# Mutating an antibody Fv against a Psychrobacter endoribonuclease

Target, an endoribonuclease from an unclassified Psychrobacter: MVLTPIQRQLLPLILNLAQLFLGDGGPYPFSEAVRVGNTLYMSGQIGIKDGKLVKGGIDAETKQTLDNIQNTLSKYGYQKSDLIKCTAMLADMDDFDDFNKAYKMELSKPYPARSAFGVSELAAGASVEIECIAAK

Starting Fv, with heavy (HC) and light (LC) chains each numbered sequentially: VH: QVQLVQSGAEVKKPGASVKVSCKASGYTFSGYSLSWVRQAPGQGLEWMGVILSNGRTKYAQKLQGRVTMTTDTSTSTAYMELRSLRSDDTAVYYCARLVKKIFDVWGQGTTVTVSS VL: DIQMTQSPSSLSASVGDRVTITCRASEDITEKLSWYQQKPGKAPKLLIYAASNLQTGVPSRFSGSGSGTDFTLTISSLQPEDFATYYCQQYLEGYTFGQGTKLEIK

Predicted complex (target, then binder):
């Protein structure tokens, strides 16, 4: 494709304004992420590895969930330091202190903004689900 | 001050059901999870399940399908129903309050005897 | 499921002795372990949580240690009221008790 000088100047601006739907969810009705400008909106993650929920309760599931988020970040050219907002959903609020301990071990300051709250149930019987937004 | 008082002893035949009650006092009942634990004669403690403060339940895999745990917040009472009783269900049944997954207060126990 | 194995199954000791009871998990449970005391005909009583934290009202002669798979309950100077059965319990994933250790007077 041969672009004019003006088209070459505008192409980066057009791509920055566009909504880019990234990653096919396979049989599931959602994208892995959506990029708008320099902001990456990621689908929620749970502690699945190799198709199975990891053993070890909230400690292991939090670690694996954040590893899965790291994998999505890396795939689309972001780092954990680019995280600006995360939402954590817990199946049992008695896990909150242990969740925070594991969460702090996987992230470094400055932390993203965060909401955390209890839910009645998560997919696959997960103890935690985390949804994050990244920006450069 | 925090107290869990359980219903009295039960004698049942195989195939029957039993429903044990656990009445709480001295704390905000709906703010805490409650678990059931049983102990067969001369044996150790066996976890049966938990009802979380949000009303969700989780049962030991061995008992899945035979046990139901409920609460009545208006009376501060928890219930455990075990169905299709067998002789190896003979045990003392305890309720216990959970604080951050730790069983800090226990009921006095309810003896359930299953015999033909 | 996570299995919990206690050692010994029973022991005899005298008042004033130092007593050690061990508990082994089949998987790494971090510090998510509690210890309970049960006297005959009574409900269990919480002694220790998070492997080493003494519950309020429990005498300081009781202590716990360990992390991962190997845990220890120690009674530094045994008292007459300490003759009981002791249970460890993991609470990392579900709840599993050890088979118990019966402590008898010699």
């Amino acid at each position: 494709m041969v672009l004019t000088p003006i088209q070459r100047q505008l192409l980066p601006l057009i791509l920055n304004l566009a909504q880019l739907f990234l990653g096919d969810g396979g049989p599931y009705p959602f994208s892995e992420a959506v990029r708008v400008g320099n902001t990456l909106y990621m689908s929620g993650q749970i502690g699945i590895k190799d198709g199975k929920l990891v053993k070890g309760g909230i400690d292991a599931e939090t670690k694996q969930t954040l590893d899965n988020i790291q994998n999505t970040l890396s795939k689309y050219g972001y780092q954990k330091s680019d995280l600006i907002k995360c939402t954590a959903m817990l199946a049992d609020m008695d896990d909150f202190d242990d969740f925070n301990k594991a969460y702090k071990m996987e992230l470094s300051k400055p932390y993203p903004a965060r909401s955390a709250f209890g839910v009645s149930e998560l997919a696959a019987g997960a103890s935690v689900e985390i949804e994050c937004i990244a920006a450069k | 001050q925090v107290q869990l008082v359980q219903s009295g002893a039960e004698v049942k035949k195989p195939g029957a059901s039993v429903k044990v009650s656990c009445k709480a006092s001295g704390y905000t009942f709906s703010g805490y999870s409650l678990s059931w634990v049983r102990q067969a004669p001369g044996q150790g403690l066996e976890w049966m399940g938990v009802i979380l403060s949000n009303g969700r339940t989780k049962y030991a895999q061995k008992l899945q399908g035979r046990v139901t745990m409920t609460t009545d917040t208006s009376t501060s009472t928890a219930y455990m129903e075990l169905r299709s009783l067998r002789s190896d269900d003979t045990a003392v049944y305890y309720c216990a309050r959970l604080v951050k997954k730790i069983f800090d207060v226990w009921g006095q126990g309810t003896t359930v005897t299953v015999s033909s | 499921d996570i299995q919990m194995t206690q050692s010994p199954s029973s022991l005899s000791a005298s008042v004033g002795d130092r007593v050690t009871i061990t508990c082994r998990a089949s998987e790494d449970i971090t510090e998510k372990l509690s210890w309970y005391q049960q006297k005959p005909g009574k409900a269990p009583k919480l002694l220790i949580y998070a492997a080493s934290n003494l519950q309020t009202g429990v005498p300081s002669r009781f202590s716990g240690s360990g992390s991962g798979t190997d845990f220890t309950l120690t009674i530094s100077s045994l008292q007459p009221e300490d003759f009981a059965t002791y249970y460890c319990q993991q609470y990392l994933e579900g709840y599993t008790f050890g088979q118990g250790t019966k402590l008898e007077i010699k």

All structures were predicted, and each outcome came from comparing computed interfaces rather than from measurement.

## Trial 1: HC K58I and LC T30G/E31D

HC K58I with LC T30G/E31D gave a predicted loss against the starting Fv, the initial template. HC K58 had made no stable contact, and LC T30 had grazed target D59. LC E31 had formed a salt bridge with target K101, close to the like-charged D98. A shorter aspartate might miss that lysine, but the variant could not be placed reliably.

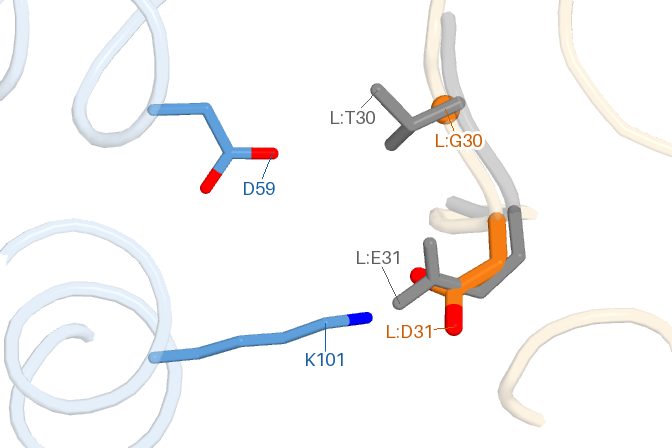
LC T30G/E31D near target D59 and K101, with old side chains gray, new ones orange and target residues blue. Here and below, any dashes link polar atoms that lie close in one sampled model; some don't hold up in repeat predictions, and the text doesn't count them.

## Trial 2: HC S33N/L52S/N54W

HC S33N/L52S/N54W produced a predicted loss. HC L52 had rested against target D92, while HC S33 and N54 had skimmed the surface. No dependable complex emerged, so lost leucine packing and crowding by tryptophan were only possible explanations.

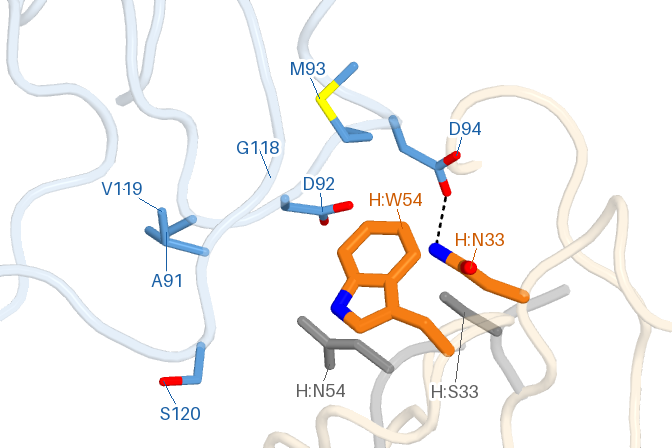
HC S33N/N54W beside target A91 to D94 and G118 to S120.

## Trial 3: HC L98R/K101H

HC L98R/K101H brought a large predicted gain and became the template. In CDR-H3, HC L98 had lacked a stable partner, whereas arginine formed salt bridges with target D92 and D94. Its long reach and broad, positive guanidinium plausibly suited these neighboring carboxylates.

At HC 101, histidine kept the packing against target D94 and replaced the salt bridge to D95 with a hydrogen bond. HC K100 gained a backbone hydrogen bond to target D94, LC E93 settled against target K55 and G56, and LC E31 no longer sat near target D98. Neither mutation could be credited alone.

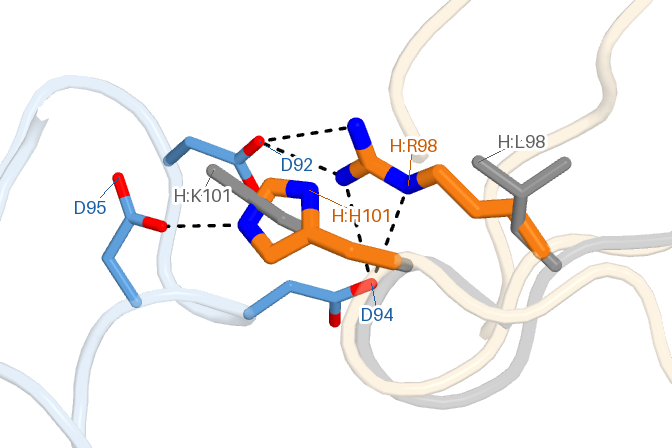
HC L98R/K101H with target D92, D94 and D95.

## Trial 4: HC R98Q/H101K and LC T30N

A large predicted loss followed HC R98Q/H101K with LC T30N. The binding geometry was uncertain, but neutral glutamine could not reproduce the salt bridges from HC R98 to target D92 and D94. Restoring lysine nearby apparently did not compensate.

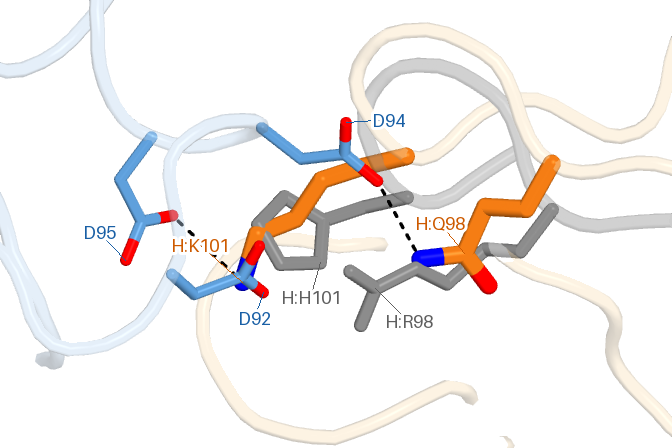
HC R98Q/H101K with target D92, D94 and D95.

## Trial 5: HC R56H/H101N and LC E93Y

Combining HC R56H/H101N with LC E93Y caused a large predicted loss. HC H56 kept arginine's hydrogen bond to the target S120 backbone but lacked its salt bridge to E121. HC N101 hydrogen-bonded to target D94 and D95 without histidine's packing, while LC Y93 lay against target G56 and G57 without glutamate's bond to the G56 backbone. Any of these could have contributed.

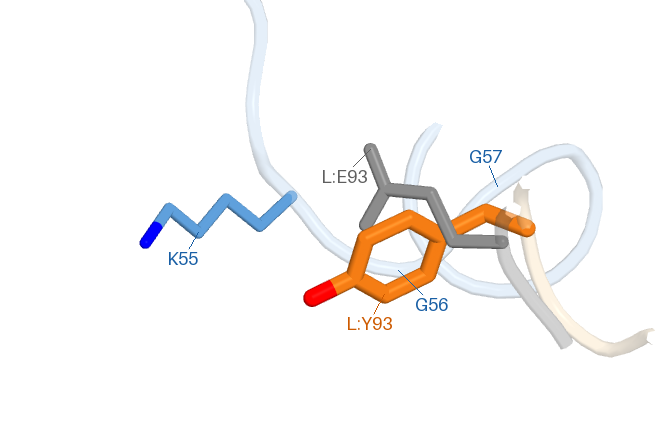
LC E93Y beside target K55, G56 and G57.

## Trial 6: LC T30N/E93V

LC T30N/E93V came out as a predicted loss. LC N30 gained a hydrogen bond to target D59, and the HC H101 backbone gained one to target D94. LC V93 still touched target G56 but gave up glutamate's hydrogen bond there and its packing against K55. In this template, the exchange seemed unfavorable.

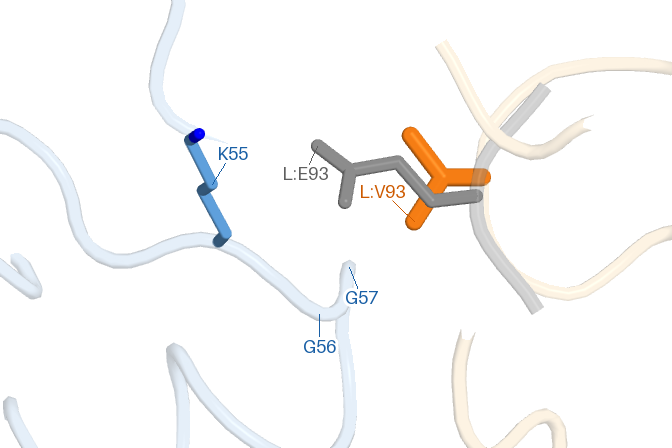
LC E93V beside target K55, G56 and G57.

## Trial 7: HC N54F/H101D

With HC N54F/H101D, the result was a large predicted loss. HC N54 had only brushed target V119 and S120, but HC H101 had engaged target D94 and D95. Adding a carboxylate among those acids probably caused repulsion, though there was no trustworthy pose to confirm it.

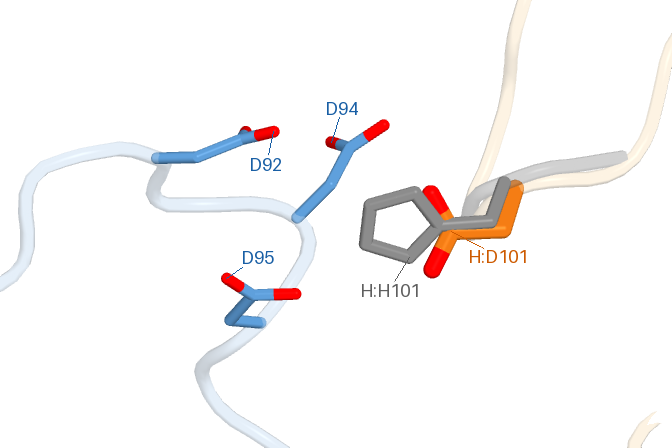
HC H101D overlaid on the template's pose, near target D92, D94 and D95.

## Trial 8: HC R56K/H101F and LC L92I

HC R56K/H101F plus LC L92I led to a large predicted loss. HC F101 lay against target D92, D94 and D95 but could not supply histidine's hydrogen bond, and covering carboxylates with a nonpolar ring is generally costly. HC K56 retained the salt bridge to target E121 but lost the bond to S120. LC I92 still met target G56, while HC R98 lost its packing against target D94.

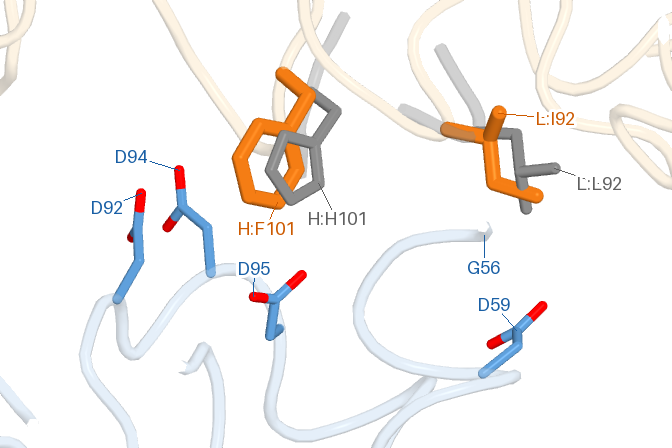
HC H101F and LC L92I with target G56, D59, D92, D94 and D95.

## Trial 9: HC R56V and LC T30N/E93V

HC R56V with LC T30N/E93V yielded a predicted gain and was carried forward as the template. The LC pair made the same contacts as in trial 6, so HC R56V made the difference in this background. Valine stayed against target S120, giving up the hydrogen bond there and the salt bridge to E121. Meanwhile HC K58 gained a hydrogen bond to the target A91 backbone, suggesting that a smaller neighbor let it approach.

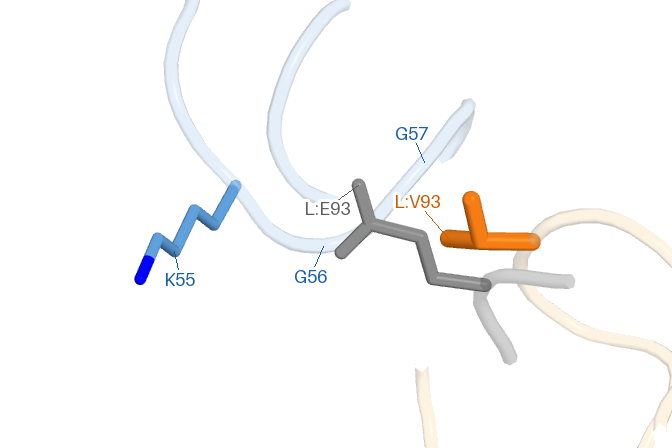
LC E93V with target K55, G56 and G57.

## Trial 10: HC G31S/V99N and LC L92T

A predicted gain accompanied HC G31S/V99N with LC L92T, and all three entered the template. The contacts did not explain it. As before, HC 31 had no stable partner, HC 99 grazed target D94, and LC 92 rested on target G56.

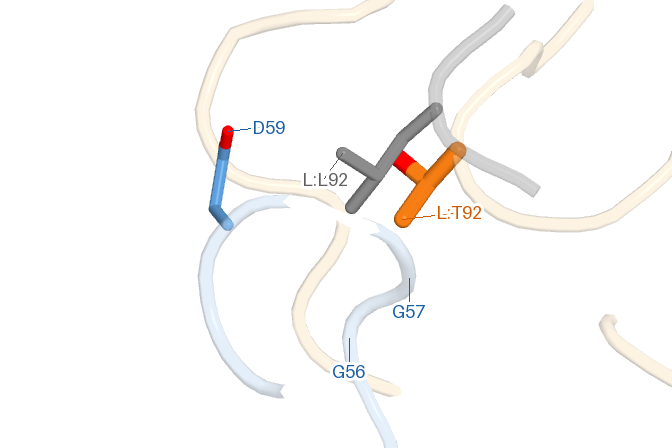
LC L92T near target G56, G57 and D59.

## Trial 11: HC L52F/V56A and LC E27L

HC L52F/V56A with LC E27L incurred a large predicted loss. HC L52 and V56 had fitted against target D92 and S120 respectively, while LC E27 had been peripheral. Enlarging one CDR-H2 side chain and shrinking the other may have spoiled that fit, although the variant's placement was unresolved.

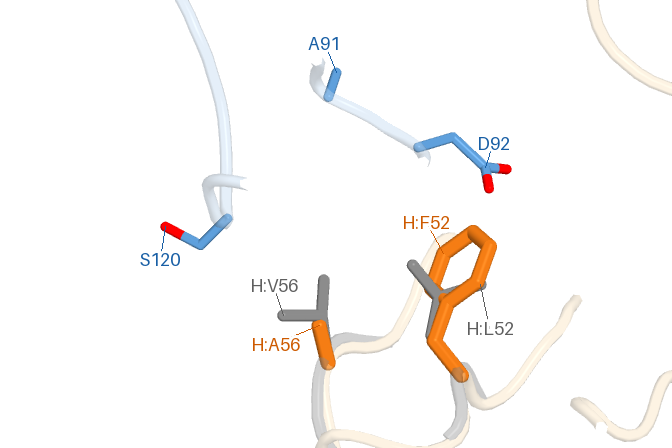
HC L52F/V56A overlaid on the template's pose, near target A91, D92 and S120.

## Trial 12: HC R98Y and LC D28A

Pairing HC R98Y with LC D28A gave a large predicted loss. Tyrosine hydrogen-bonded to target D92 and lay against D94, but both salt bridges disappeared, as did the HC H101 backbone bond to target D94. LC 28 made no lasting contact in either form, leaving the missing positive charge as the likelier cause.

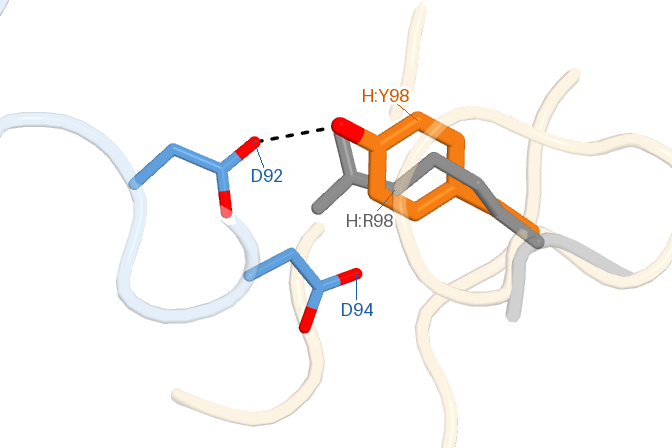
HC R98Y with target D92 and D94.

## Trial 13: LC D28S/T92W

LC D28S/T92W resulted in a predicted loss. LC S28 remained unengaged. At LC 92, threonine had touched target G56, whereas tryptophan leaned on target D59, which lost its hydrogen bond to LC N30 and its salt bridge to LC K32. The bulky indole seemed to displace better partners for that carboxylate.

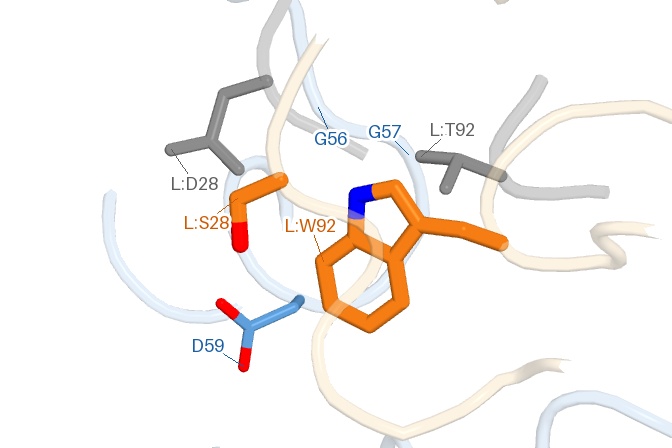
LC D28S/T92W with target G56, G57 and D59.

## Trial 14: HC L52I/R98Y and LC K32R

HC L52I/R98Y with LC K32R showed a large predicted loss. LC K32 had bridged target D59 and D98, and without a reliable pose it was unclear whether arginine could substitute. Removing the HC R98 salt bridges offered a sufficient explanation, leaving the two conservative mutations hard to judge.

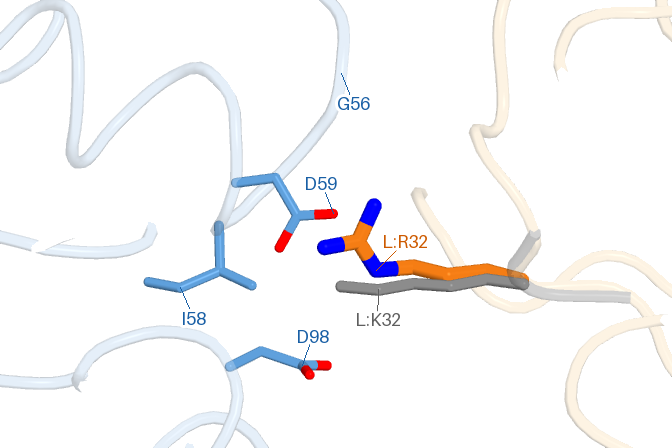
LC K32R overlaid on the template's pose, near target G56, I58, D59 and D98.

## Trial 15: HC L52I/K58R/R98Y

The outcome of HC L52I/K58R/R98Y was a large predicted loss. It altered both HC residues contacting target D92, along with the lysine bonded to target A91. The new arrangement was uncertain, but losing HC R98 was again the main suspect.

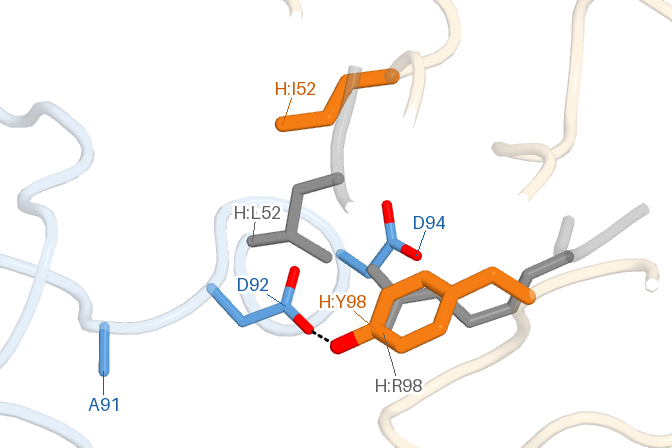
HC L52I/R98Y with target A91, D92 and D94.

## Trial 16: LC N30T/E31K/V93E

LC N30T/E31K/V93E produced a large predicted loss. The Fv shifted on the target, and LC 30 lost its hydrogen bond to target D59. LC K31 found no stable partner, and the restored LC E93 merely brushed target K55. Nearby positive charge was apparently no substitute for a well-placed contact.

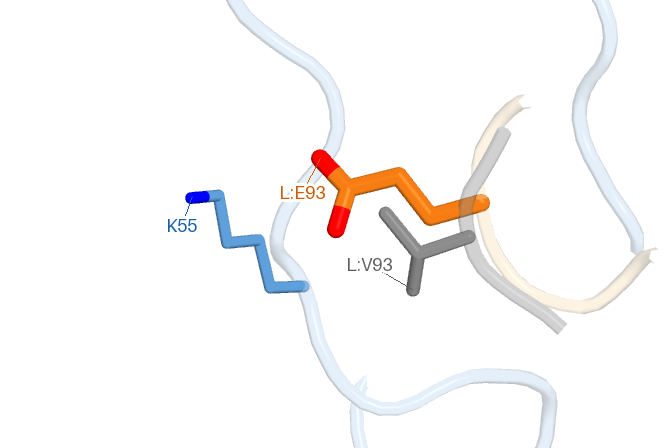
LC V93E near target K55, with the template overlaid on the new pose.

## The final design and what the target wants

The best design overall came from trial 10: VH: QVQLVQSGAEVKKPGASVKVSCKASGYTFSSYSLSWVRQAPGQGLEWMGVILSNGVTKYAQKLQGRVTMTTDTSTSTAYMELRSLRSDDTAVYYCARRNKHIFDVWGQGTTVTVSS VL: DIQMTQSPSSLSASVGDRVTITCRASEDINEKLSWYQQKPGKAPKLLIYAASNLQTGVPSRFSGSGSGTDFTLTISSLQPEDFATYYCQQYTVGYTFGQGTKLEIK

It carried HC G31S/R56V/L98R/V99N/K101H and LC T30N/L92T/E93V, a large predicted gain over the start, with an interface modelled at moderate confidence.

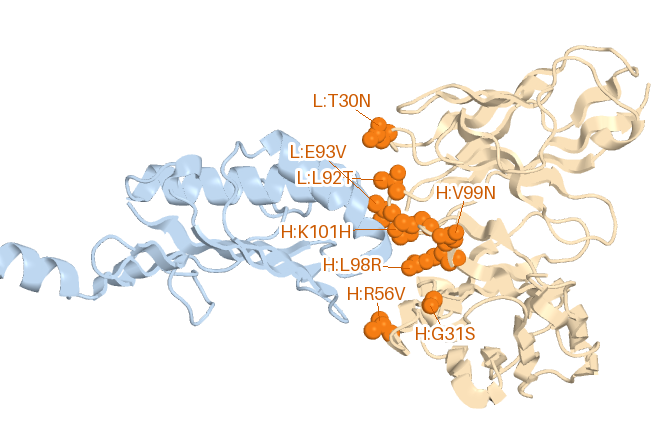
The final complex, with the target pale blue, the binder pale orange and side chains differing from the start as orange spheres.

The predictions favored positive charges and hydrogen-bond donors placed precisely against the target's aspartates. In CDR-H3, that meant HC R98 bridging target D92 and D94, HC K100 pairing with target D97, and HC H101 combining packing on target D94 with a hydrogen bond to D95. In CDR-L1, it meant LC K32 bridging target D59 and D98, supported by LC N30.

Around these, the predictions favored modest bulk: HC L52 against target D92, HC V56 against target S120, and LC T92 against target G56, with HC K58 free to reach the target A91 backbone. They argued against neutral residues at HC 98, replacing HC H101, or crowding target D59 with a large ring, although each warning came from variants carrying several mutations.